# A minibinder against a Desulfovermiculus cofactor biosynthesis protein

The surface covered by this binder was mostly loops, with exposed backbone and small hydrophobic side chains in one part, a tryptophan and a methionine in another, and an arginine projecting from a helix. It belonged to the dinitrogenase iron-molybdenum cofactor biosynthesis protein of Desulfovermiculus. The binder, 68 residues long, met it with its second and third helices.

Target sequence: MRICLAAYNHRLAALFDNATRLLLFEGQGEAFSPSGEVHPPGHGAPPRIAAVMACGAEVLICGALSRCTRHILSDSGLVIWDWVCGDIDQVLTAWSQGRLGDLSMPGCQRKVPCCLQHKS

Starting binder: SIEKDVRMMEKMLKAGAPLKKLESMVIDALRIAEKKGMDETSLLKFALTVDEEMIKEEAAAAGVPPNN

Every structure and binding effect here was computed rather than measured, so each is at best an informed guess.

## Helix 3 and the target's tryptophan

The first candidate was L48R+M54W, both on helix 3. The binder's Leu48 had rested against the target's Trp83 and Cys108, and its Met54 against the target's Arg67. With these changes, the predicted association improved greatly, and the candidate became the template for further changes.

Arg48 kept the contact with target Trp83 and traded Cys108 for Gly107, while Trp54 stayed on target Arg67. On helix 2, Glu34 gained a hydrogen bond to the backbone of target Leu15, and Lys35 settled against target Asn18. Arginine and tryptophan often stack well, so either new pairing could have helped.

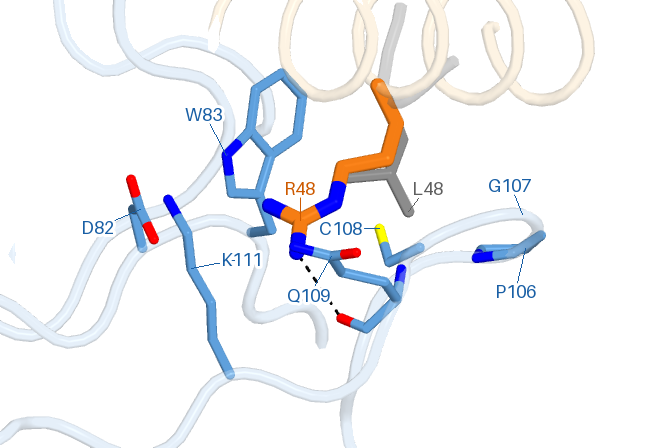
L48R near target Trp83, Gly107 and Cys108, with the old side chain gray, the new one orange and the target's residues blue. These views use one predicted model apiece and draw its polar contacts as dashes; some don't hold up in repeat predictions, and the text doesn't count them.

## Helix 2 and the loop around target Ala14

In R31Q+L44N, the outgoing Arg31 had made a backbone hydrogen bond to target Asn18, and Leu44, on helix 3, had lain against target Ala14 and Met105. In this variant, modelled binding was far weaker than in the template. The binder could not be placed with confidence. Glutamine can make the same backbone bond, so the likelier causes were the lost positive charge or a polar asparagine on a hydrophobic patch.

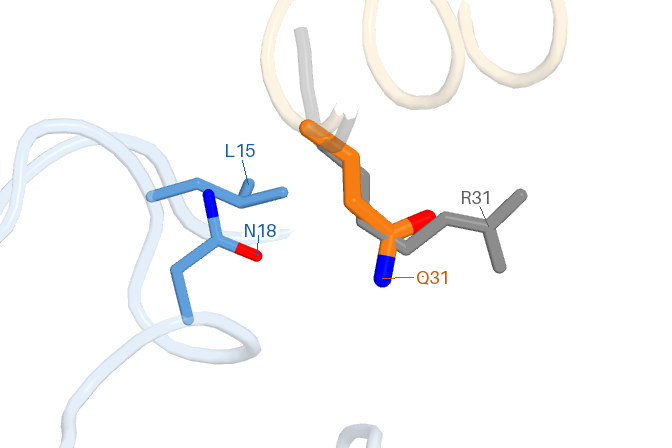
R31Q beside target Leu15 and Asn18.

L30F+E34V enlarged Leu30, which touched target Leu15, and removed Glu34, which fitted against target Tyr8, Ala13 and Ala14 and hydrogen-bonded to Asn18 and the backbone of Ala14 and Leu15. Our model estimated that the pair sharply diminished binding. No reliable pose emerged. Valine's side chain cannot make those hydrogen bonds, and phenylalanine may also have crowded the loop.

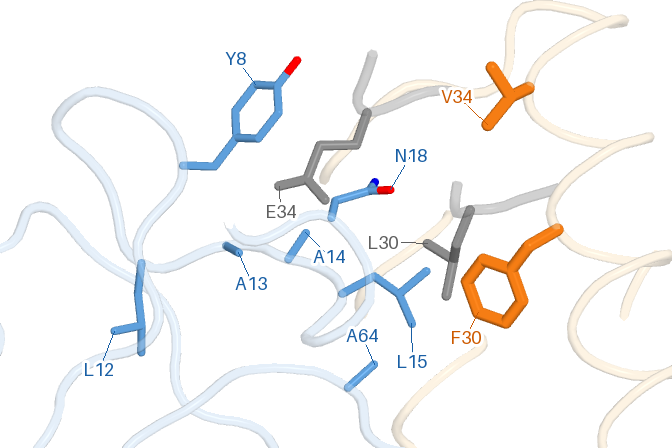
L30F+E34V overlaid on the template's pose, near target Tyr8, Ala14, Leu15 and Asn18.

## Along helix 3 to target Arg67

E40Q+I55L altered two peripheral residues: Glu40 only grazed target Ala14, and Ile55 target Arg67. This variant was one to drop, as it was predicted to bind worse. Gln40 remained marginal, Leu55 had no lasting contact, and the binder's Lys45 came to rest on target Pro106. These small shifts did not explain the loss.

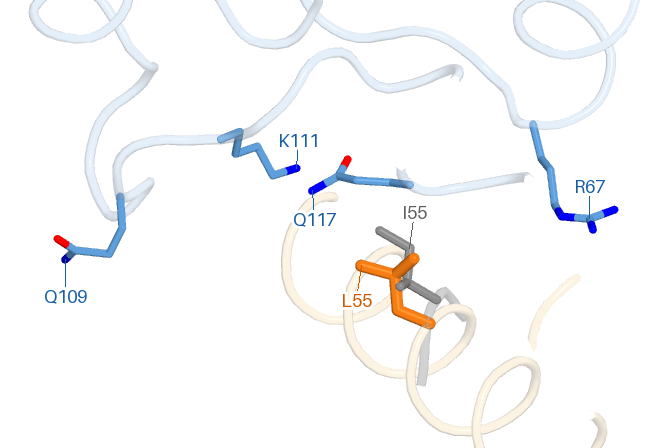
I55L with target Arg67, Gln109 and Lys111.

R48H+D51E changed Arg48, which lay on target Trp83 and Gly107, and Asp51, which touched the same tryptophan and formed a salt bridge with target Arg67. Grafting the pair onto the template greatly loosened its predicted grip, and left its position uncertain. Histidine lacks arginine's reach and is usually neutral, while glutamate carries its charge one carbon farther out, so either might have spoiled the fit.

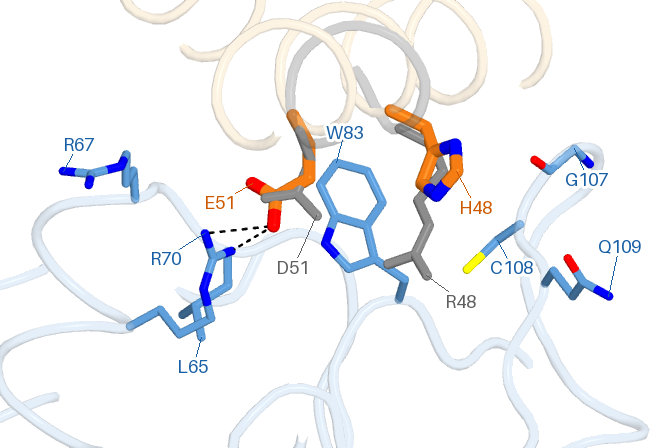
R48H+D51E among target Arg67, Trp83 and Gly107.

E23Y+E58K removed two of the binder's acids. Glu23, on helix 2, had sat against target Ser66 and hydrogen-bonded to the backbone of Arg67, whose side chain paired with the binder's Glu58. With these changes, the computed association deteriorated badly. There was no trustworthy pose to inspect, but both polar links were probably lost, and lysine may have repelled the arginine.

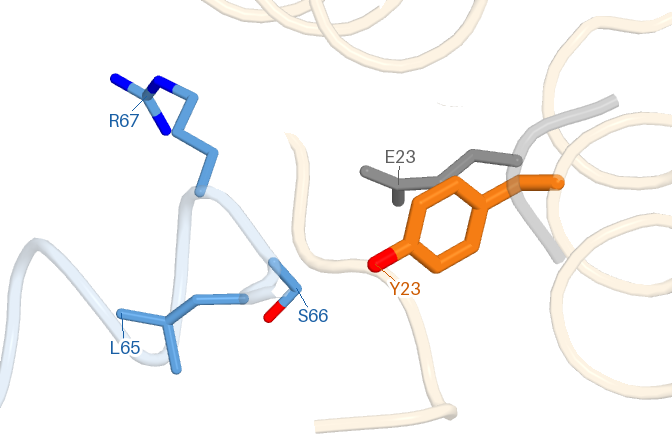
E23Y beside target Leu65, Ser66 and Arg67.

E23I+R31K again replaced Glu23, the partner of target Ser66 and Arg67, along with Arg31, whose backbone bond went to target Asn18. Predicted binding in this variant was much weaker than in the template. The binder adopted a different pose, with Ile23 against target Ala14 and Lys31 making no stable contact. This suggested that Glu23 had helped set the binder's register, though the lysine could have contributed.

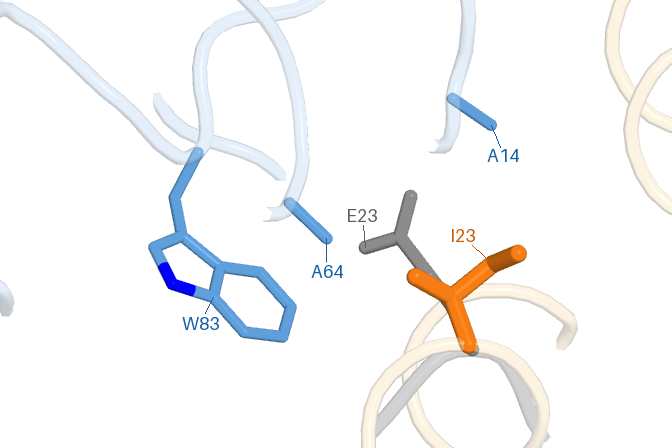
E23I near target Ala14, Ala64 and Trp83, with the template overlaid on the variant's pose.

## The patch around target Trp83

R48P+I55A took Arg48 from its place on target Trp83 and Gly107 and trimmed Ile55, which brushed target Arg67. The model estimated a steep fall in binding and found no convincing placement. Proline within helix 3 probably distorted it, besides removing the arginine's contacts.

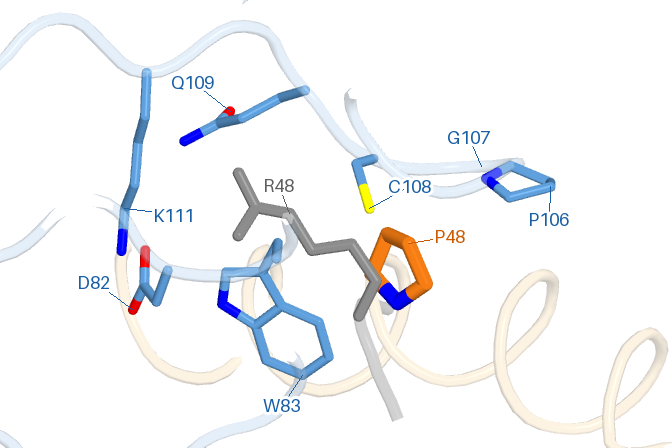
R48P overlaid on the template's pose, near target Trp83 and Gly107.

In A47E+E52G, the original Ala47 had been tucked against target Trp83, while Glu52 had hardly reached target Gly107. The variant was discarded, with far worse predicted binding. Its pose was unresolved, but a charged side chain may have fitted poorly where a methyl group had met the ring, and glycine may have destabilized the helix.

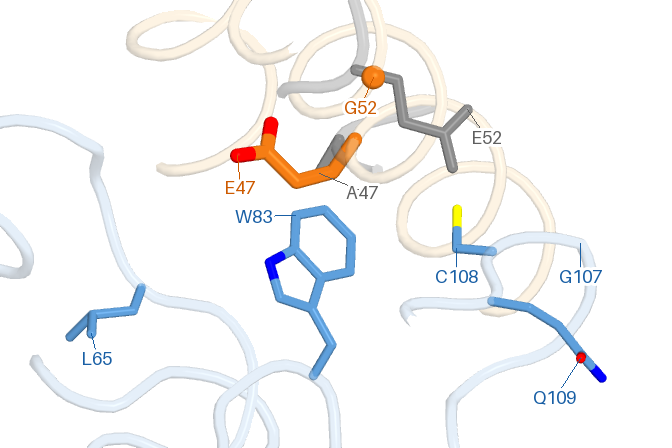
A47E+E52G with target Leu65, Trp83 and Gly107.

K45E+R48Q removed two positive charges, Lys45 at the fringe of target Pro106 and Arg48 on target Trp83 and Gly107. Putting these into the template loosened its modelled grip severely. Glu45 held no steady contact, and Gln48 lay on target Trp83 and Cys108, as the starting leucine had. Merely covering the tryptophan was apparently not enough, although making an acidic helix still more negative could also have been the cause.

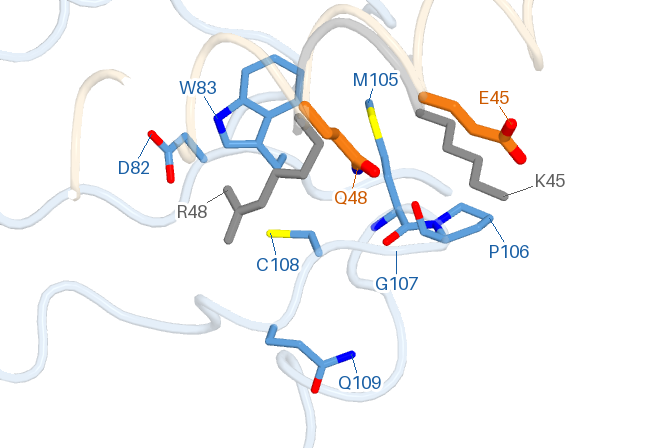
K45E+R48Q near target Trp83, Pro106 and Cys108.

## Around target Asn18 and Arg67

E34F+I55V put an aromatic ring in place of Glu34, which hydrogen-bonded to target Ala14, Leu15 and Asn18, and shortened Ile55 at the edge of target Arg67. With this pair, the predicted association worsened greatly, and no dependable pose remained. Like valine earlier, phenylalanine offered the loop no side-chain hydrogen bonds, which probably mattered more than the lost methyl group at binder position 55.

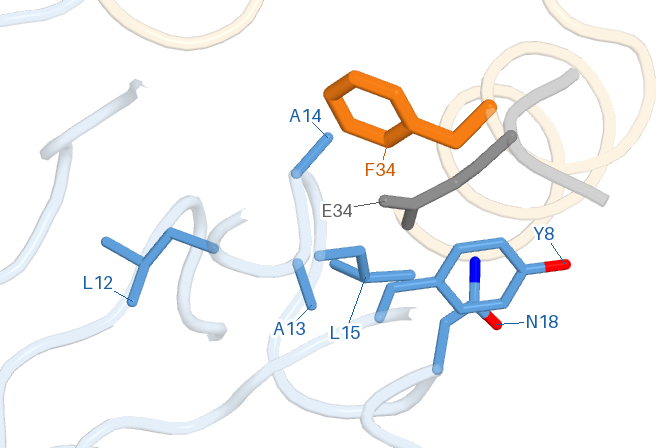
E34F overlaid on the template's pose, near target Tyr8, Ala14, Leu15 and Asn18.

K35D+I55D substituted aspartates for Lys35, which leaned on target Asn18, and Ile55, which skimmed target Arg67. Computed binding was weaker in this variant than in the template. Yet Asp35 hydrogen-bonded to target Tyr8, Asp55 formed a salt bridge with target Arg67, and the binder's Asp51 gained a backbone hydrogen bond to that arginine. The binder's Arg31, however, lost its bond to target Asn18. The new polar contacts perhaps failed to repay that loss and the cost of shedding water.

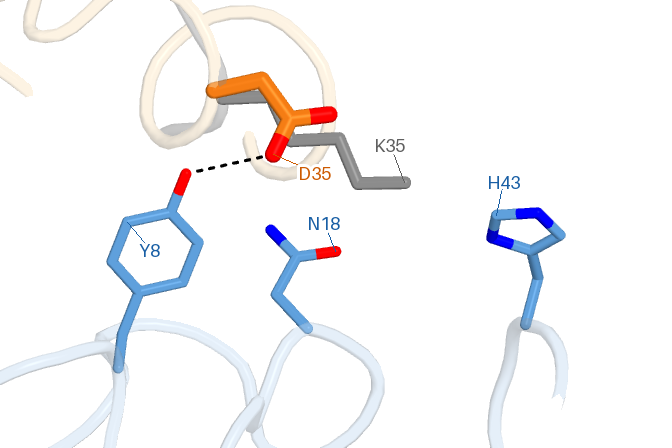
K35D with target Tyr8, Asn18 and His43.

E52S+W54M shortened Glu52, in glancing contact with target Gly107, and returned Trp54, on target Arg67, to methionine. Our model estimated that this boosted binding, and the candidate became the new template, with Arg48 retained.

Ser52 only brushed target Cys108, and Met54 stayed on target Arg67. The binder's Ile55 now lay properly against that arginine, its Glu58 gained a hydrogen bond to target His71, and its Arg48 bonded to the backbone of target Met105. Less bulk or less negative charge may have let helix 3 seat better. Tryptophan was evidently dispensable here, which pointed to Arg48 as the source of the earlier gain without proving it.

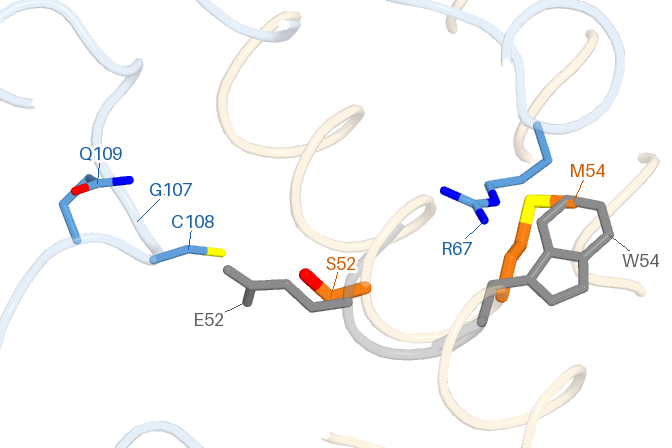
E52S+W54M near target Arg67, Gly107 and Cys108.

## The middle of the two-helix face

L30I+D51P changed Leu30, on target Leu15, and Asp51, which bridged to target Arg67 and touched Trp83. This was a variant to set aside, expected to bind far worse than the new template. It had no well-defined pose. Proline removed the acid and probably bent helix 3, obscuring any effect of the isoleucine.

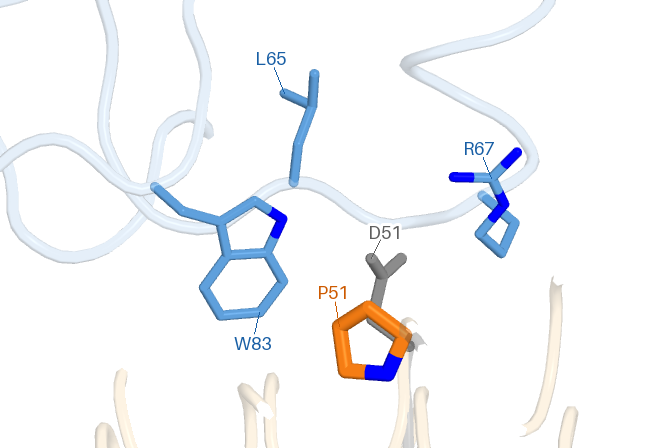
D51P overlaid on the template's pose, with target Leu65, Arg67 and Trp83.

E34D+R48K preserved both charges. Glu34 had hydrogen-bonded to target Ala14, Leu15 and Asn18, and Arg48 had spanned target Trp83 and the backbone of Met105. Grafting in the pair greatly weakened the predicted hold, and the binder found no clear position. Charge alone seemed insufficient: aspartate may have fallen short of the loop, or lysine may have been a poor stand-in for the flat guanidinium group.

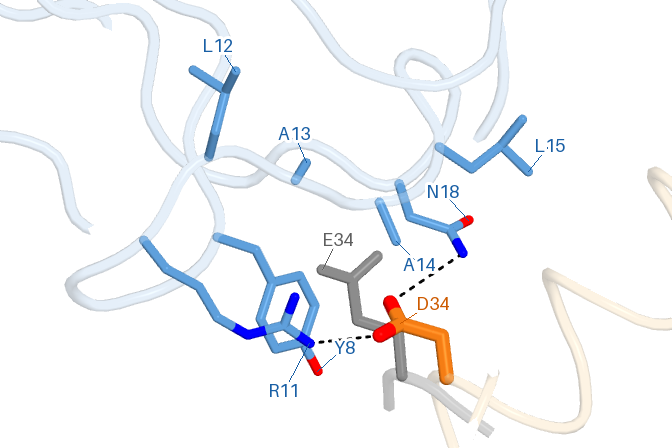
E34D among target Tyr8, Ala14, Leu15 and Asn18.

R48E+D51E reversed the charge of Arg48, bonded to the backbone of target Met105, and lengthened Asp51, paired with target Arg67. Both had touched target Trp83. With the two glutamates, the modelled association deteriorated steeply, leaving no credible pose. A carboxylate cannot donate a hydrogen bond to a backbone carbonyl, and two acids a turn apart may have repelled each other.

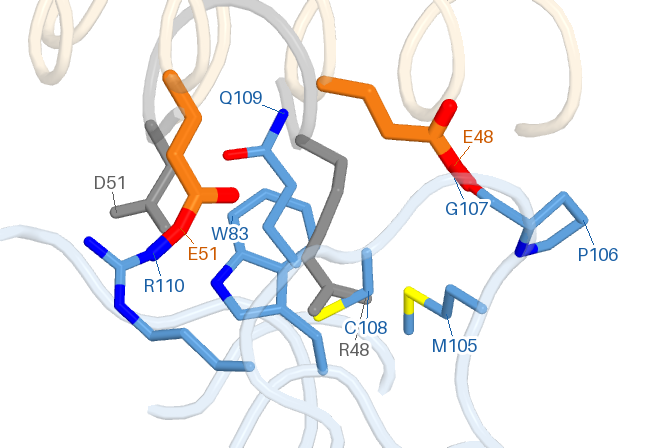
R48E+D51E near target Trp83, Met105 and Arg110.

## From target Leu15 to His71

R31N+E58Q put amides in place of Arg31, with its backbone bond to target Asn18, and Glu58, which engaged target Arg67 and His71. In this variant, predicted binding fell far below the template's. Asn31 still hydrogen-bonded to target Asn18, but the binder's Lys35 came away from that residue, and Gln58 merely grazed target Arg67. Contacts weakened on both helices, and either loss could have been responsible.

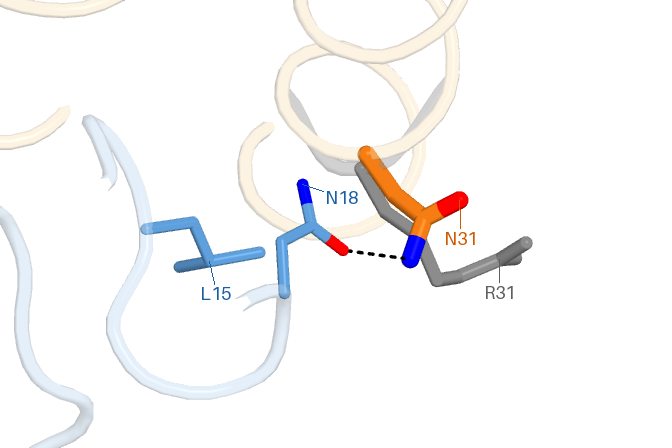
R31N beside target Leu15 and Asn18.

L30Y+R48G enlarged Leu30, against target Leu15, and removed the Arg48 side chain from target Trp83 and Met105. The model estimated that binding was greatly diminished, and could not settle on a pose. Glycine presumably gave up those contacts and softened the helix, while tyrosine, like phenylalanine before it, may have been too bulky.

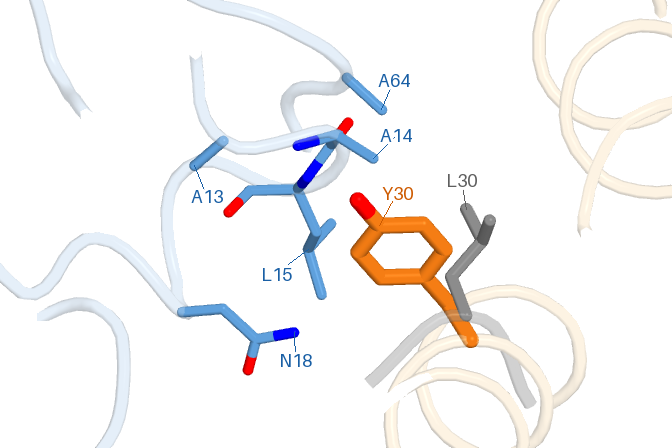
L30Y overlaid on the template's pose, near target Ala14, Leu15 and Ala64.

I55M+E58R replaced Ile55, resting on target Arg67, and Glu58, linked to target Arg67 and His71. The variant was not kept, since it was predicted to bind worse. Met55 scarcely reached the target's arginine, and Arg58 found no stable partner. As with lysine and glutamine at this position, the missing salt bridge was a likely contributor.

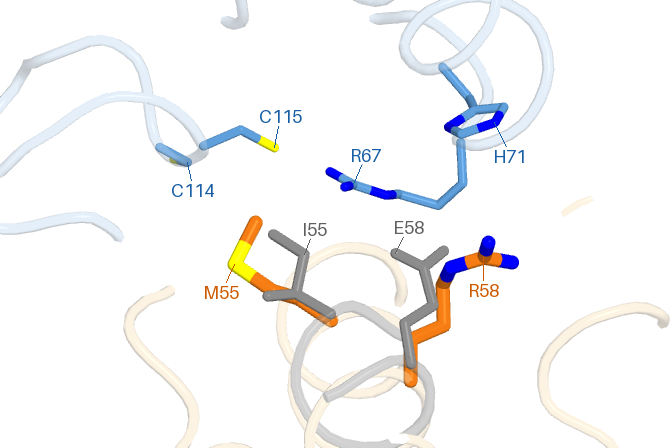
I55M+E58R with target Arg67 and His71.

## The whole interface

The best design came from the E52S+W54M candidate. With Met54 restored, it differed from the start only by L48R+E52S, and it was predicted to bind far better, through a confidently modelled interface.

Final binder: SIEKDVRMMEKMLKAGAPLKKLESMVIDALRIAEKKGMDETSLLKFARTVDSEMIKEEAAAAGVPPNN

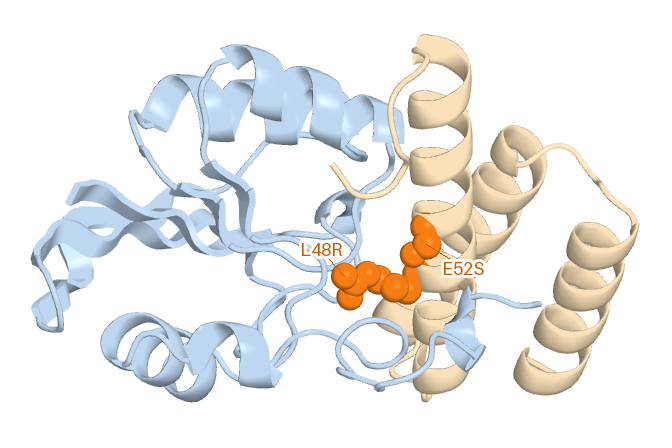
The final complex, with the target pale blue, the binder pale orange and the side chains changed by L48R+E52S as orange spheres.

Because the changes came in pairs, the preferences at single positions remained inferences. On the binder's helix 2, the predictions favored glutamate at 34, long enough to reach the backbone of target Ala14 and Leu15, and glutamate at 23 for the backbone of target Arg67. Between them, aliphatic Leu30 and the untested Ile27 covered target Leu15, while the binder's Arg31 and Lys35 met target Asn18.

On helix 3, they favored a small Ala47, a long, cationic Arg48 and a short, acidic Asp51 around target Trp83, with hydrophobic Leu44 on target Met105 and a small, neutral Ser52 at the rim. Target Arg67 was best served by two binder acids, Asp51 and Glu58, together with nonpolar Met54 and Ile55. The predictions argued against proline or glycine in helix 3, aromatic rings at binder positions 30 and 34, loss of the acid at 23 or 58, and even conservative substitutes for the binder's Glu34, Arg48 and Asp51.